Engineer: The surface this antibody Fv covers lies mostly on the N-terminal helices, and the loop between them, of a PvuIIC family transcriptional regulator from Bacillota.
The target sequence is MNKVKEKRLEKNLTQLELANLVGVTPKYIGFIENGERNPSLQVAQKIASALGYGIDDIFLQAKCTKCT
The starting binder is VH: QVQLVQSGAEVKKPGSSVKVSCKASGYTITDYLMHWVRQAPGQGLEWIGWIYAGEGSTEYNEKFKGKATITADESTNTAYMELSSLRSEDTAVYYCARRSDSTSLAYWGQGTLVTVSS VL: DIQMTQSPSTLSASVGDRVTITCRSSQSLLLGLGINLLEWYQQKPGKAPKLLIYKGSNLQSGVPARFSGSGSGTEFTLTISSLQPDDFATYYCFQYYSRGKTFGQGTKVEVK

This is the structural model for those sequences.
Amino acid sequence: MNKVKEKRLEKNLTQLELANLVGVTPKYIGFIENGERNPSLQVAQKIASALGYGIDDIFLQAKCTKCT
Amino acid sequence: QVQLVQSGAEVKKPGSSVKVSCKASGYTITDYLMHWVRQAPGQGLEWIGWIYAGEGSTEYNEKFKGKATITADESTNTAYMELSSLRSEDTAVYYCARRSDSTSLAYWGQGTLVTVSS
Amino acid sequence: DIQMTQSPSTLSASVGDRVTITCRSSQSLLLGLGINLLEWYQQKPGKAPKLLIYKGSNLQSGVPARFSGSGSGTEFTLTISSLQPDDFATYYCFQYYSRGKTFGQGTKVEVK
Repeated sequence: MNKVKEKRLEKNLTQLELANLVGVTPKYIGFIENGERNPSLQVAQKIASALGYGIDDIFLQAKCTKCT
Repeated sequence: QVQLVQSGAEVKKPGSSVKVSCKASGYTITDYLMHWVRQAPGQGLEWIGWIYAGEGSTEYNEKFKGKATITADESTNTAYMELSSLRSEDTAVYYCARRSDSTSLAYWGQGTLVTVSS
Repeated sequence: DIQMTQSPSTLSASVGDRVTITCRSSQSLLLGLGINLLEWYQQKPGKAPKLLIYKGSNLQSGVPARFSGSGSGTEFTLTISSLQPDDFATYYCFQYYSRGKTFGQGTKVEVK
């Protein structure tokens, strides 16, 4: 579970506005928010930066069962 | 038609606590952040914090950490704010507020006056 | 936290005047693509605040066109082009760029 929707709502941004800031589609933002798609590291960094957070603040909410 | 209705005014003694409610209608509180804002008599607006009831997440103004506790009850579509260890300087009108679909704090409760006096 | 400073603190004006209120932030509120995370609110005594302007310059639905917001980054202006009797009120800017959200101290617009 990621915090993209929570942090987008905190900034009062629409999915379209966030998508434009990141360079993706609003539909793709929706897929990421619902957990239906995992963004690449590059896209995840752009989302986090656009929302003013570190990537781990938004994308590392679940426990890692095997970390390397 | 979004509406936020707050609980009635309260008179409290120093050292006690108070819990203000904010009942939402016209939408489901799990869909949006709910903010709390206060205004002491003759003073400006002061942001307290928000809750995202969909995930149970909160954020607080540093000034209010340990003082305010924001919660929500999905089954009654109601948000709450509890203030502990009340002091006279906590006398204020307390507002809940929600953002519109695409804008900022467009929907406000009517305010709840909390008076702290001995 | 981001500091928000409004000026003036109090403004005396007459109906028909052009009114200008400024808000300065200690850090840029510009997120990108012209999106400034700053809002303007109007408040009358005994009433909840009313949103006027969002994202720096967008007029909220139902707000009269005589209100406008301008500026970007660290300096923002609320303008009332021709003051009406209904506009005597206190005005606040609000930033939500950082984790800590802050209001300006307010500007009271009162009858001259």

Analyst: The heavy chain meets target Glu6, Leu9 and Glu10, the light chain reaches from Glu10 and Lys11 to Glu17 and Leu21, and both touch Asn12. Numbering is sequential along each chain. All structures and binding effects here are inferred by computation, not observed.

Engineer: With the starting design as the template, what does heavy Y52V do?

Analyst: Predicted affinity decreases sharply. Tyr52 in CDR-H2 rests against target Glu6 and Leu9, and the mutant cannot be placed reliably. Valine is probably too short to replace the ring.

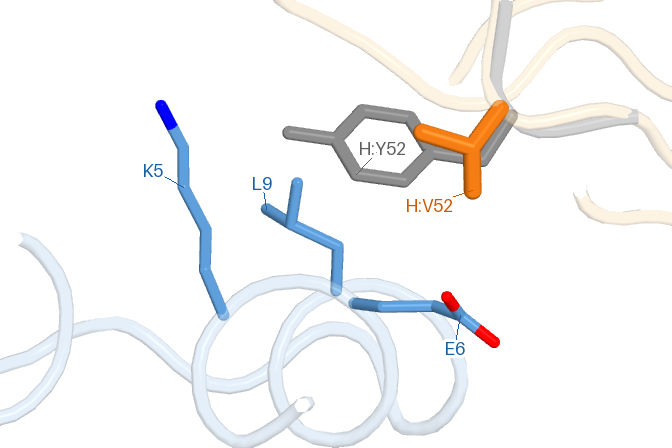
Heavy Y52V beside target Lys5, Glu6 and Leu9, with the old side chain gray, the new one orange and target residues blue. The close-ups each come from a single predicted structure, whose polar contacts are dashed; the discussion ignores those that don't recur across predictions.

Engineer: What about light K55I?

Analyst: It is predicted to impair binding severely. Lys55 in CDR-L2 forms a salt bridge with target Glu17 and a hydrogen bond to the Asn12 backbone. An isoleucine side chain can do neither, and no dependable pose emerges.

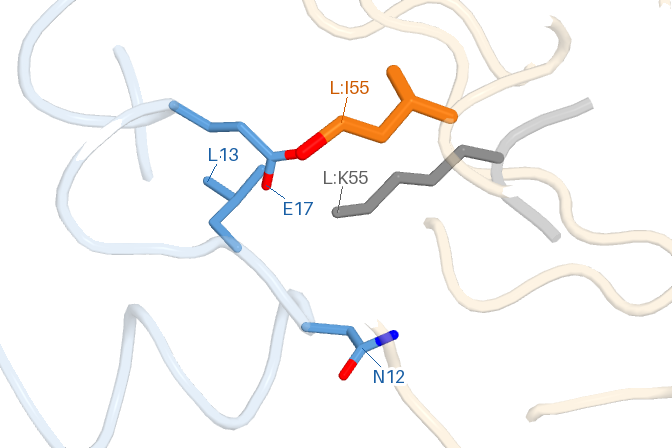
Light K55I with target Asn12, Leu13 and Glu17.

Engineer: And heavy S57I?

Analyst: The mutant is inferior by the score. Ser57 in CDR-H2 hydrogen-bonds to target Glu6, whereas isoleucine only leans on it, and heavy Trp50 loses its Glu6 contact. That carboxylate seems better served by a hydroxyl than by hydrocarbon.

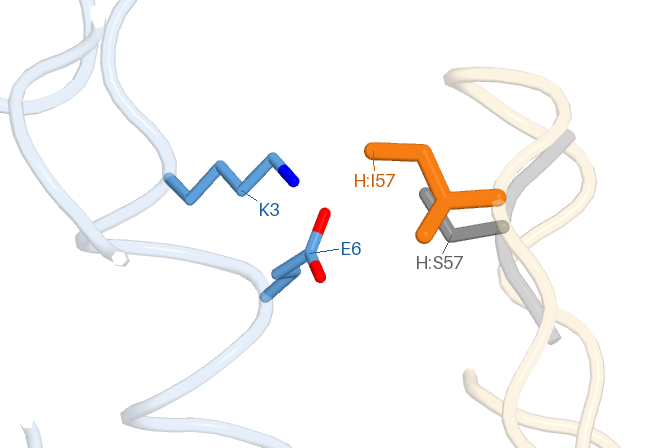
Heavy S57I with target Lys3 and Glu6.

Engineer: How does light R99S fare?

Analyst: Predicted affinity is essentially unchanged, so the template stays. Arg99 in CDR-L3 lies against target Tyr53 and pairs with Asp57, while serine only grazes Glu10 and Tyr53. The salt bridge apparently adds little, perhaps because water competes for it.

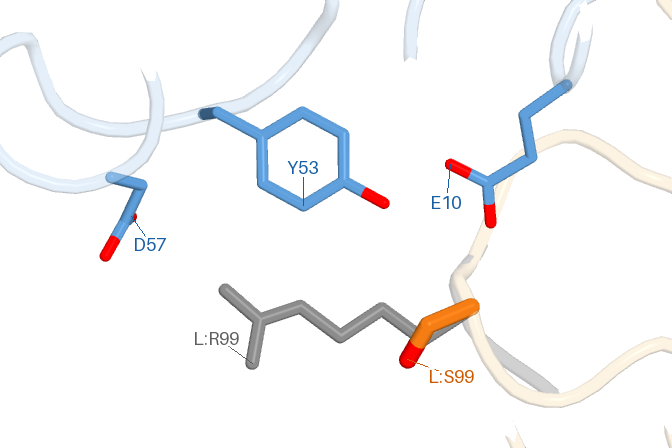
Light R99S with target Glu10, Tyr53 and Asp57.

Engineer: What happens with light Y96R?

Analyst: It is less likely to bind, by the model. Tyr96 in CDR-L3 sits against target Lys11 and Asn12. Arginine keeps those contacts and adds hydrogen bonds to the Glu10 and Lys11 backbone, while light Arg99 loses its Asp57 salt bridge. That bridge looked dispensable, so the contacts leave the decline unexplained.

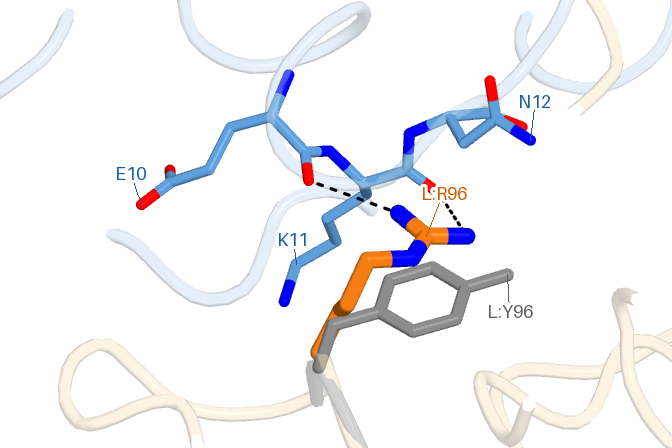
Light Y96R with target Glu10, Lys11 and Asn12.

Engineer: And light G32R?

Analyst: Predicted affinity decreases. Gly32 in CDR-L1 only brushes target Leu21, and the mutant's pose is uncertain. The loop may need glycine's flexibility, or lack room for a long, charged side chain.

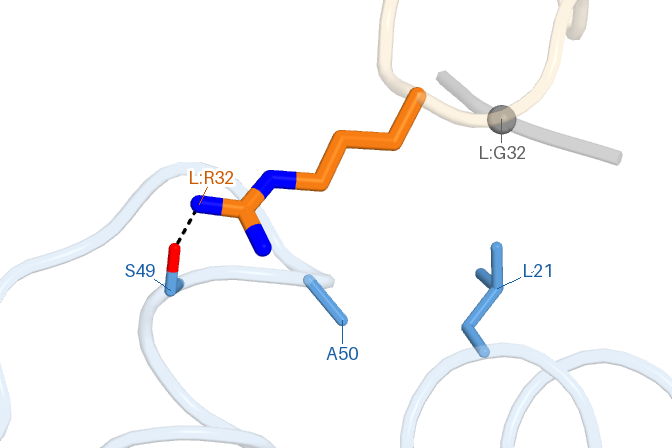
Light G32R with target Leu21, Ser49 and Ala50.

Engineer: Next door, what does light L31G do?

Analyst: This mutant is far inferior by the score. Leu31 nestles among target Lys11, Leu13 and Leu21, and with glycine there is no trustworthy pose. Removing the side chain presumably uncovers a hydrophobic patch and loosens the loop.

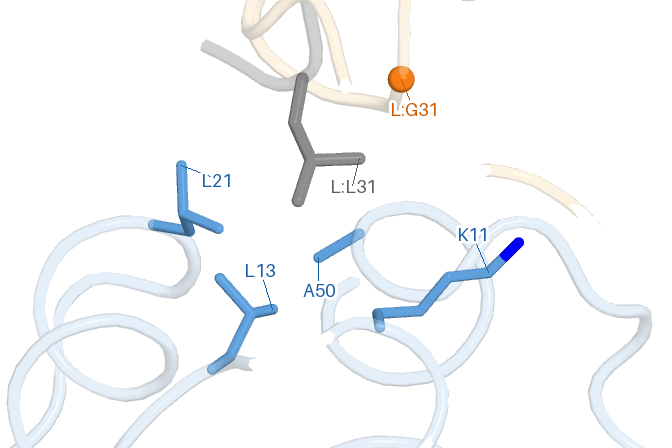
Light L31G with target Lys11, Leu13, Leu21 and Ala50.

Engineer: What about heavy T103V?

Analyst: It is about as likely to bind, by the model, and is not kept. Thr103 in CDR-H3 makes a backbone hydrogen bond to target Asn12, which the similarly shaped valine merely skims. Neither that bond nor threonine's hydroxyl appears essential.

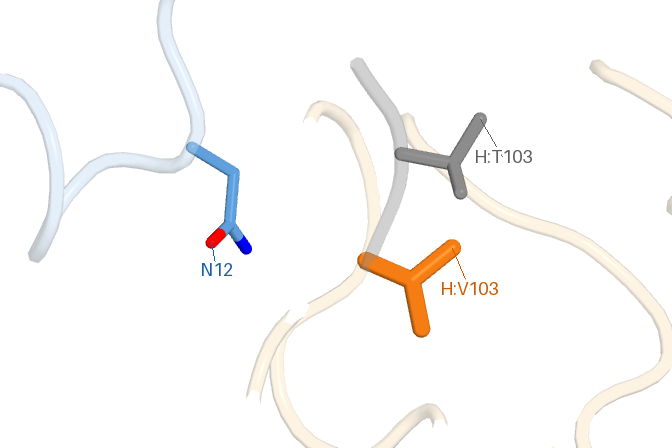
Heavy T103V with target Asn12.

Engineer: How does light Y96W compare?

Analyst: Predicted affinity decreases steeply. Tyrosine's fit against target Lys11 and Asn12 gives way to an unreliable pose. With arginine also unfavorable, the site seems to suit tyrosine's particular shape, and tryptophan may be too broad.

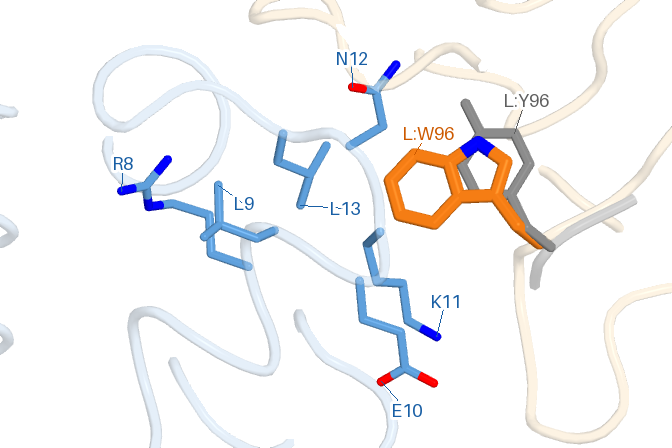
Light Y96W laid onto the earlier design's pose, with target Arg8 through Leu13.

Engineer: And light L37Q?

Analyst: The mutant is much less likely to bind, by the model. Leu37 in CDR-L1 lies against target Lys11, and the glutamine version has no convincing placement. Lysine has a long hydrocarbon stem, which plausibly prefers a nonpolar neighbor to an amide.

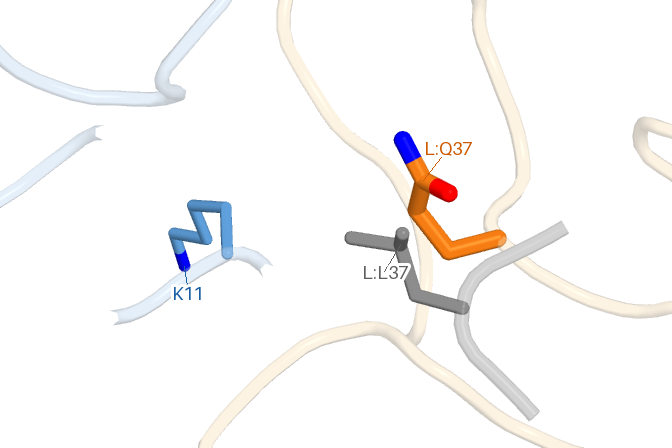
Light L37Q with target Lys11.

Engineer: What does heavy E55Q do?

Analyst: It is predicted to improve binding, and the mutant becomes the template. Glu55 in CDR-H2 has only glancing contact with target Met1 and Glu6, while glutamine hydrogen-bonds to the Asn2 backbone. The amide offers a donor and probably also relieves repulsion from Glu6.

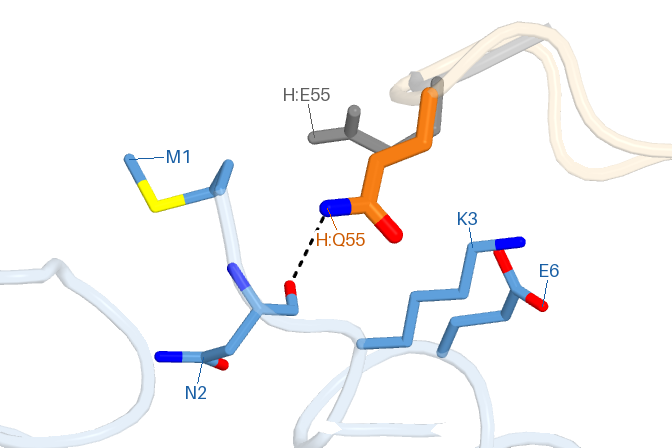
Heavy E55Q with target Met1, Asn2, Lys3 and Glu6.

Engineer: On that template, what about heavy T103S?

Analyst: Predicted affinity increases, so this mutation is carried forward too. In this template Thr103 has no consistent target contact, and serine just grazes Asn12, which hardly explains the gain. Since the equally branched valine made no difference earlier, a smaller residue may let the loop settle.

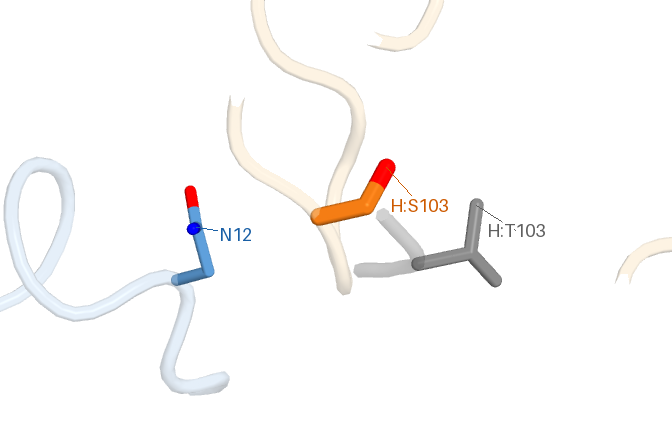
Heavy T103S with target Asn12, the old binder laid onto the new pose.

Engineer: And heavy R99T?

Analyst: The mutant is superior by the score and becomes the template. Arg99 in CDR-H3 has been touching target Leu9 and hydrogen-bonding to its backbone and to Asn12, whereas threonine scarcely reaches Asn12. The contacts do not account for this, though confining a long, charged side chain may cost more than its bonds repay.

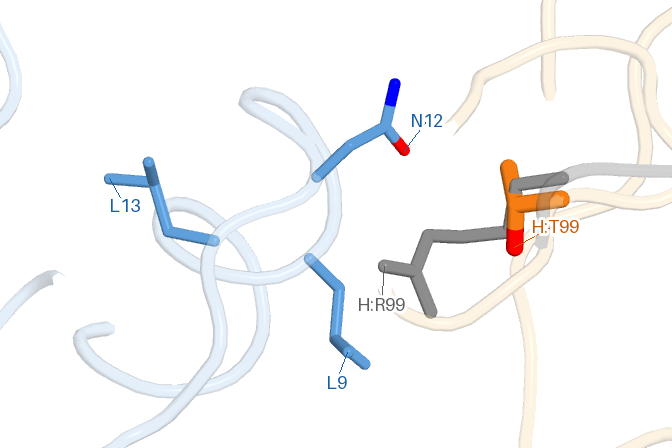
Heavy R99T with target Leu9, Asn12 and Leu13.

Engineer: What happens with heavy L33R?

Analyst: It is predicted to impair binding heavily. Leu33 in CDR-H1 rests on target Leu9 and Glu10. Arginine keeps Glu10 and hydrogen-bonds to the Glu6 backbone, but gives up Leu9. Heavy Trp50 also loses Glu6, Tyr52 loses Leu9, and Gln55 loses Asn2, suggesting that arginine disrupts the whole cluster.

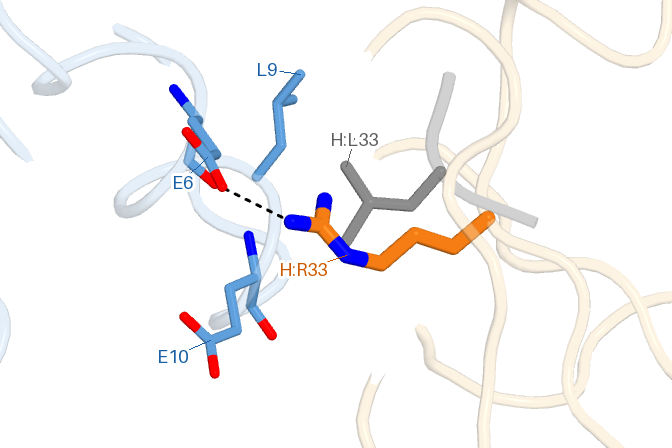
Heavy L33R with target Glu6, Leu9 and Glu10.

Engineer: How about light K55P?

Analyst: Predicted affinity decreases greatly. Proline holds no stable target contact, forfeiting lysine's bonds to Glu17 and the Asn12 backbone. Light Leu31 also leaves Leu21, light Ile35 leaves Leu13, and heavy Gln55 loses Asn2. Together with the isoleucine result, this points to lysine's charged tip as an anchor.

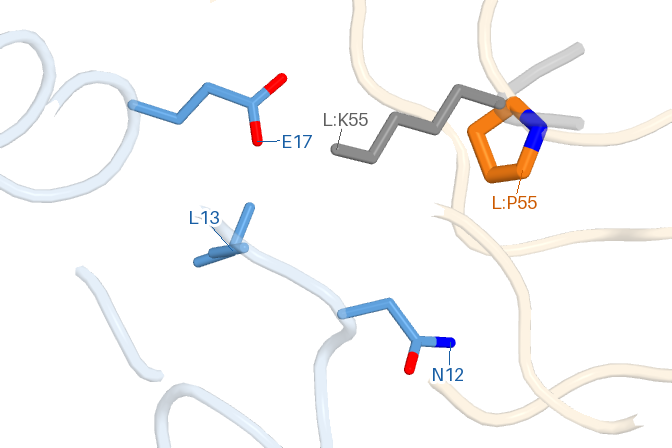
Light K55P with target Asn12, Leu13 and Glu17.

Engineer: What does the reversion, heavy Q55E, do?

Analyst: It is less likely to bind, by the model. The hydrogen bond to the target Asn2 backbone goes, and a negative charge sits near Glu6. A new salt bridge between heavy Glu59 and target Lys7 does not compensate, so both directions of the swap favor the amide.

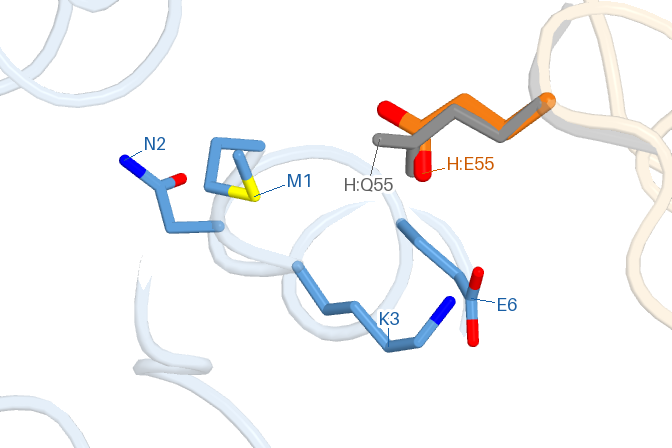
Heavy Q55E with target Met1, Asn2, Lys3 and Glu6.

Engineer: And heavy S104K?

Analyst: That mutant is inferior by the score. Ser104 in CDR-H3 hydrogen-bonds to target Asn12, while lysine finds no lasting partner on the target. Light Glu39 picks up a bond to Asn12, but the short hydroxyl side chain seems the better fit.

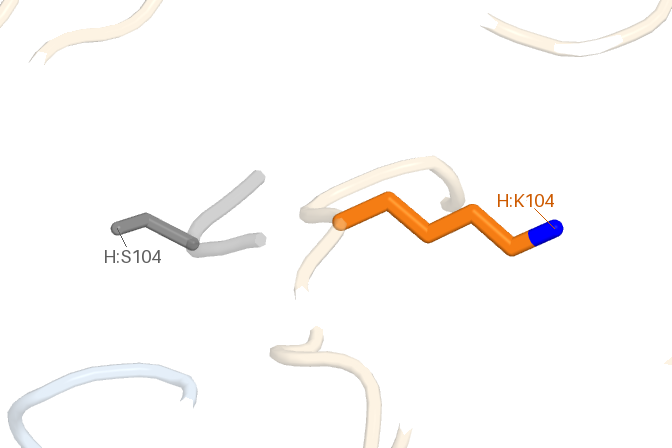
Heavy S104K, the old binder laid onto the new pose, with no target residue near enough to draw.

Engineer: What about heavy T99S?

Analyst: Predicted affinity holds about level, and threonine stays. Both residues make only faint contact with target Asn12. This fits the idea that the earlier gain comes from removing arginine, with threonine's methyl group mattering little.

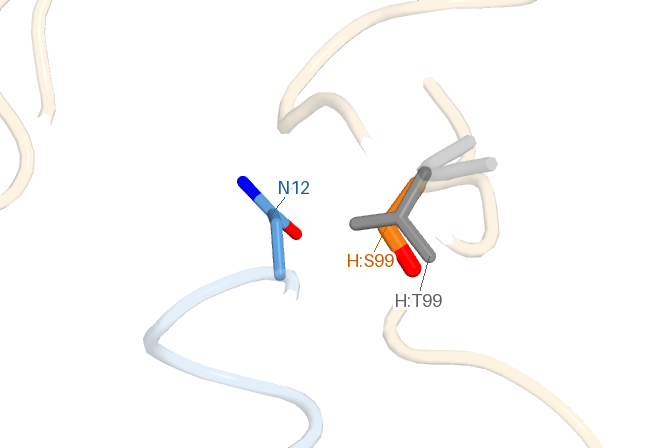
Heavy T99S with target Asn12.

Engineer: Which design is best overall?

Analyst: The one carrying heavy E55Q+R99T+T103S, which is far superior to the start by the score and has a confidently predicted interface.
Its sequence is VH: QVQLVQSGAEVKKPGSSVKVSCKASGYTITDYLMHWVRQAPGQGLEWIGWIYAGQGSTEYNEKFKGKATITADESTNTAYMELSSLRSEDTAVYYCARTSDSSSLAYWGQGTLVTVSS VL: DIQMTQSPSTLSASVGDRVTITCRSSQSLLLGLGINLLEWYQQKPGKAPKLLIYKGSNLQSGVPARFSGSGSGTEFTLTISSLQPDDFATYYCFQYYSRGKTFGQGTKVEVK

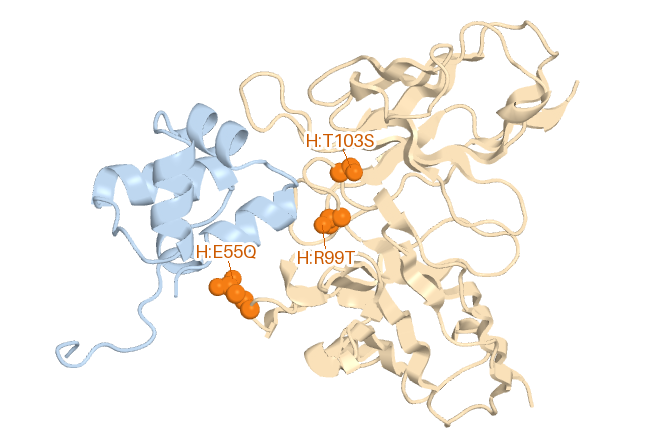
The whole final complex, with the target pale blue, the binder pale orange and side chains that differ from the start as orange spheres.

Engineer: So what does this target want from a binder?

Analyst: Around target Glu6, Leu9 and Glu10, the predictions favor nonpolar heavy Leu33 and aromatic heavy Tyr52, flanked by neutral hydrogen-bonding groups: heavy Ser57 for Glu6 and Gln55 for the Asn2 backbone. Across Lys11, Leu13 and Leu21, they favor leucines at light 31 and 37, tyrosine at light 96 and glycine at light 32. Light Lys55 supplies the positive charge for Glu17 and a donor for the Asn12 backbone. Heavy Trp50 and light Lys101 also meet Glu10, though neither is varied here.

Near Asn12, the predictions prefer small hydroxyl side chains at heavy 99, 103 and 104, while light 99 tolerates serine. They disfavor a negative charge at heavy 55 beside Glu6, shrinking heavy Tyr52 or light Leu31, enlarging light Tyr96, and putting long positive side chains at heavy 33 or 104 or light 32 or 96, even where these add hydrogen bonds.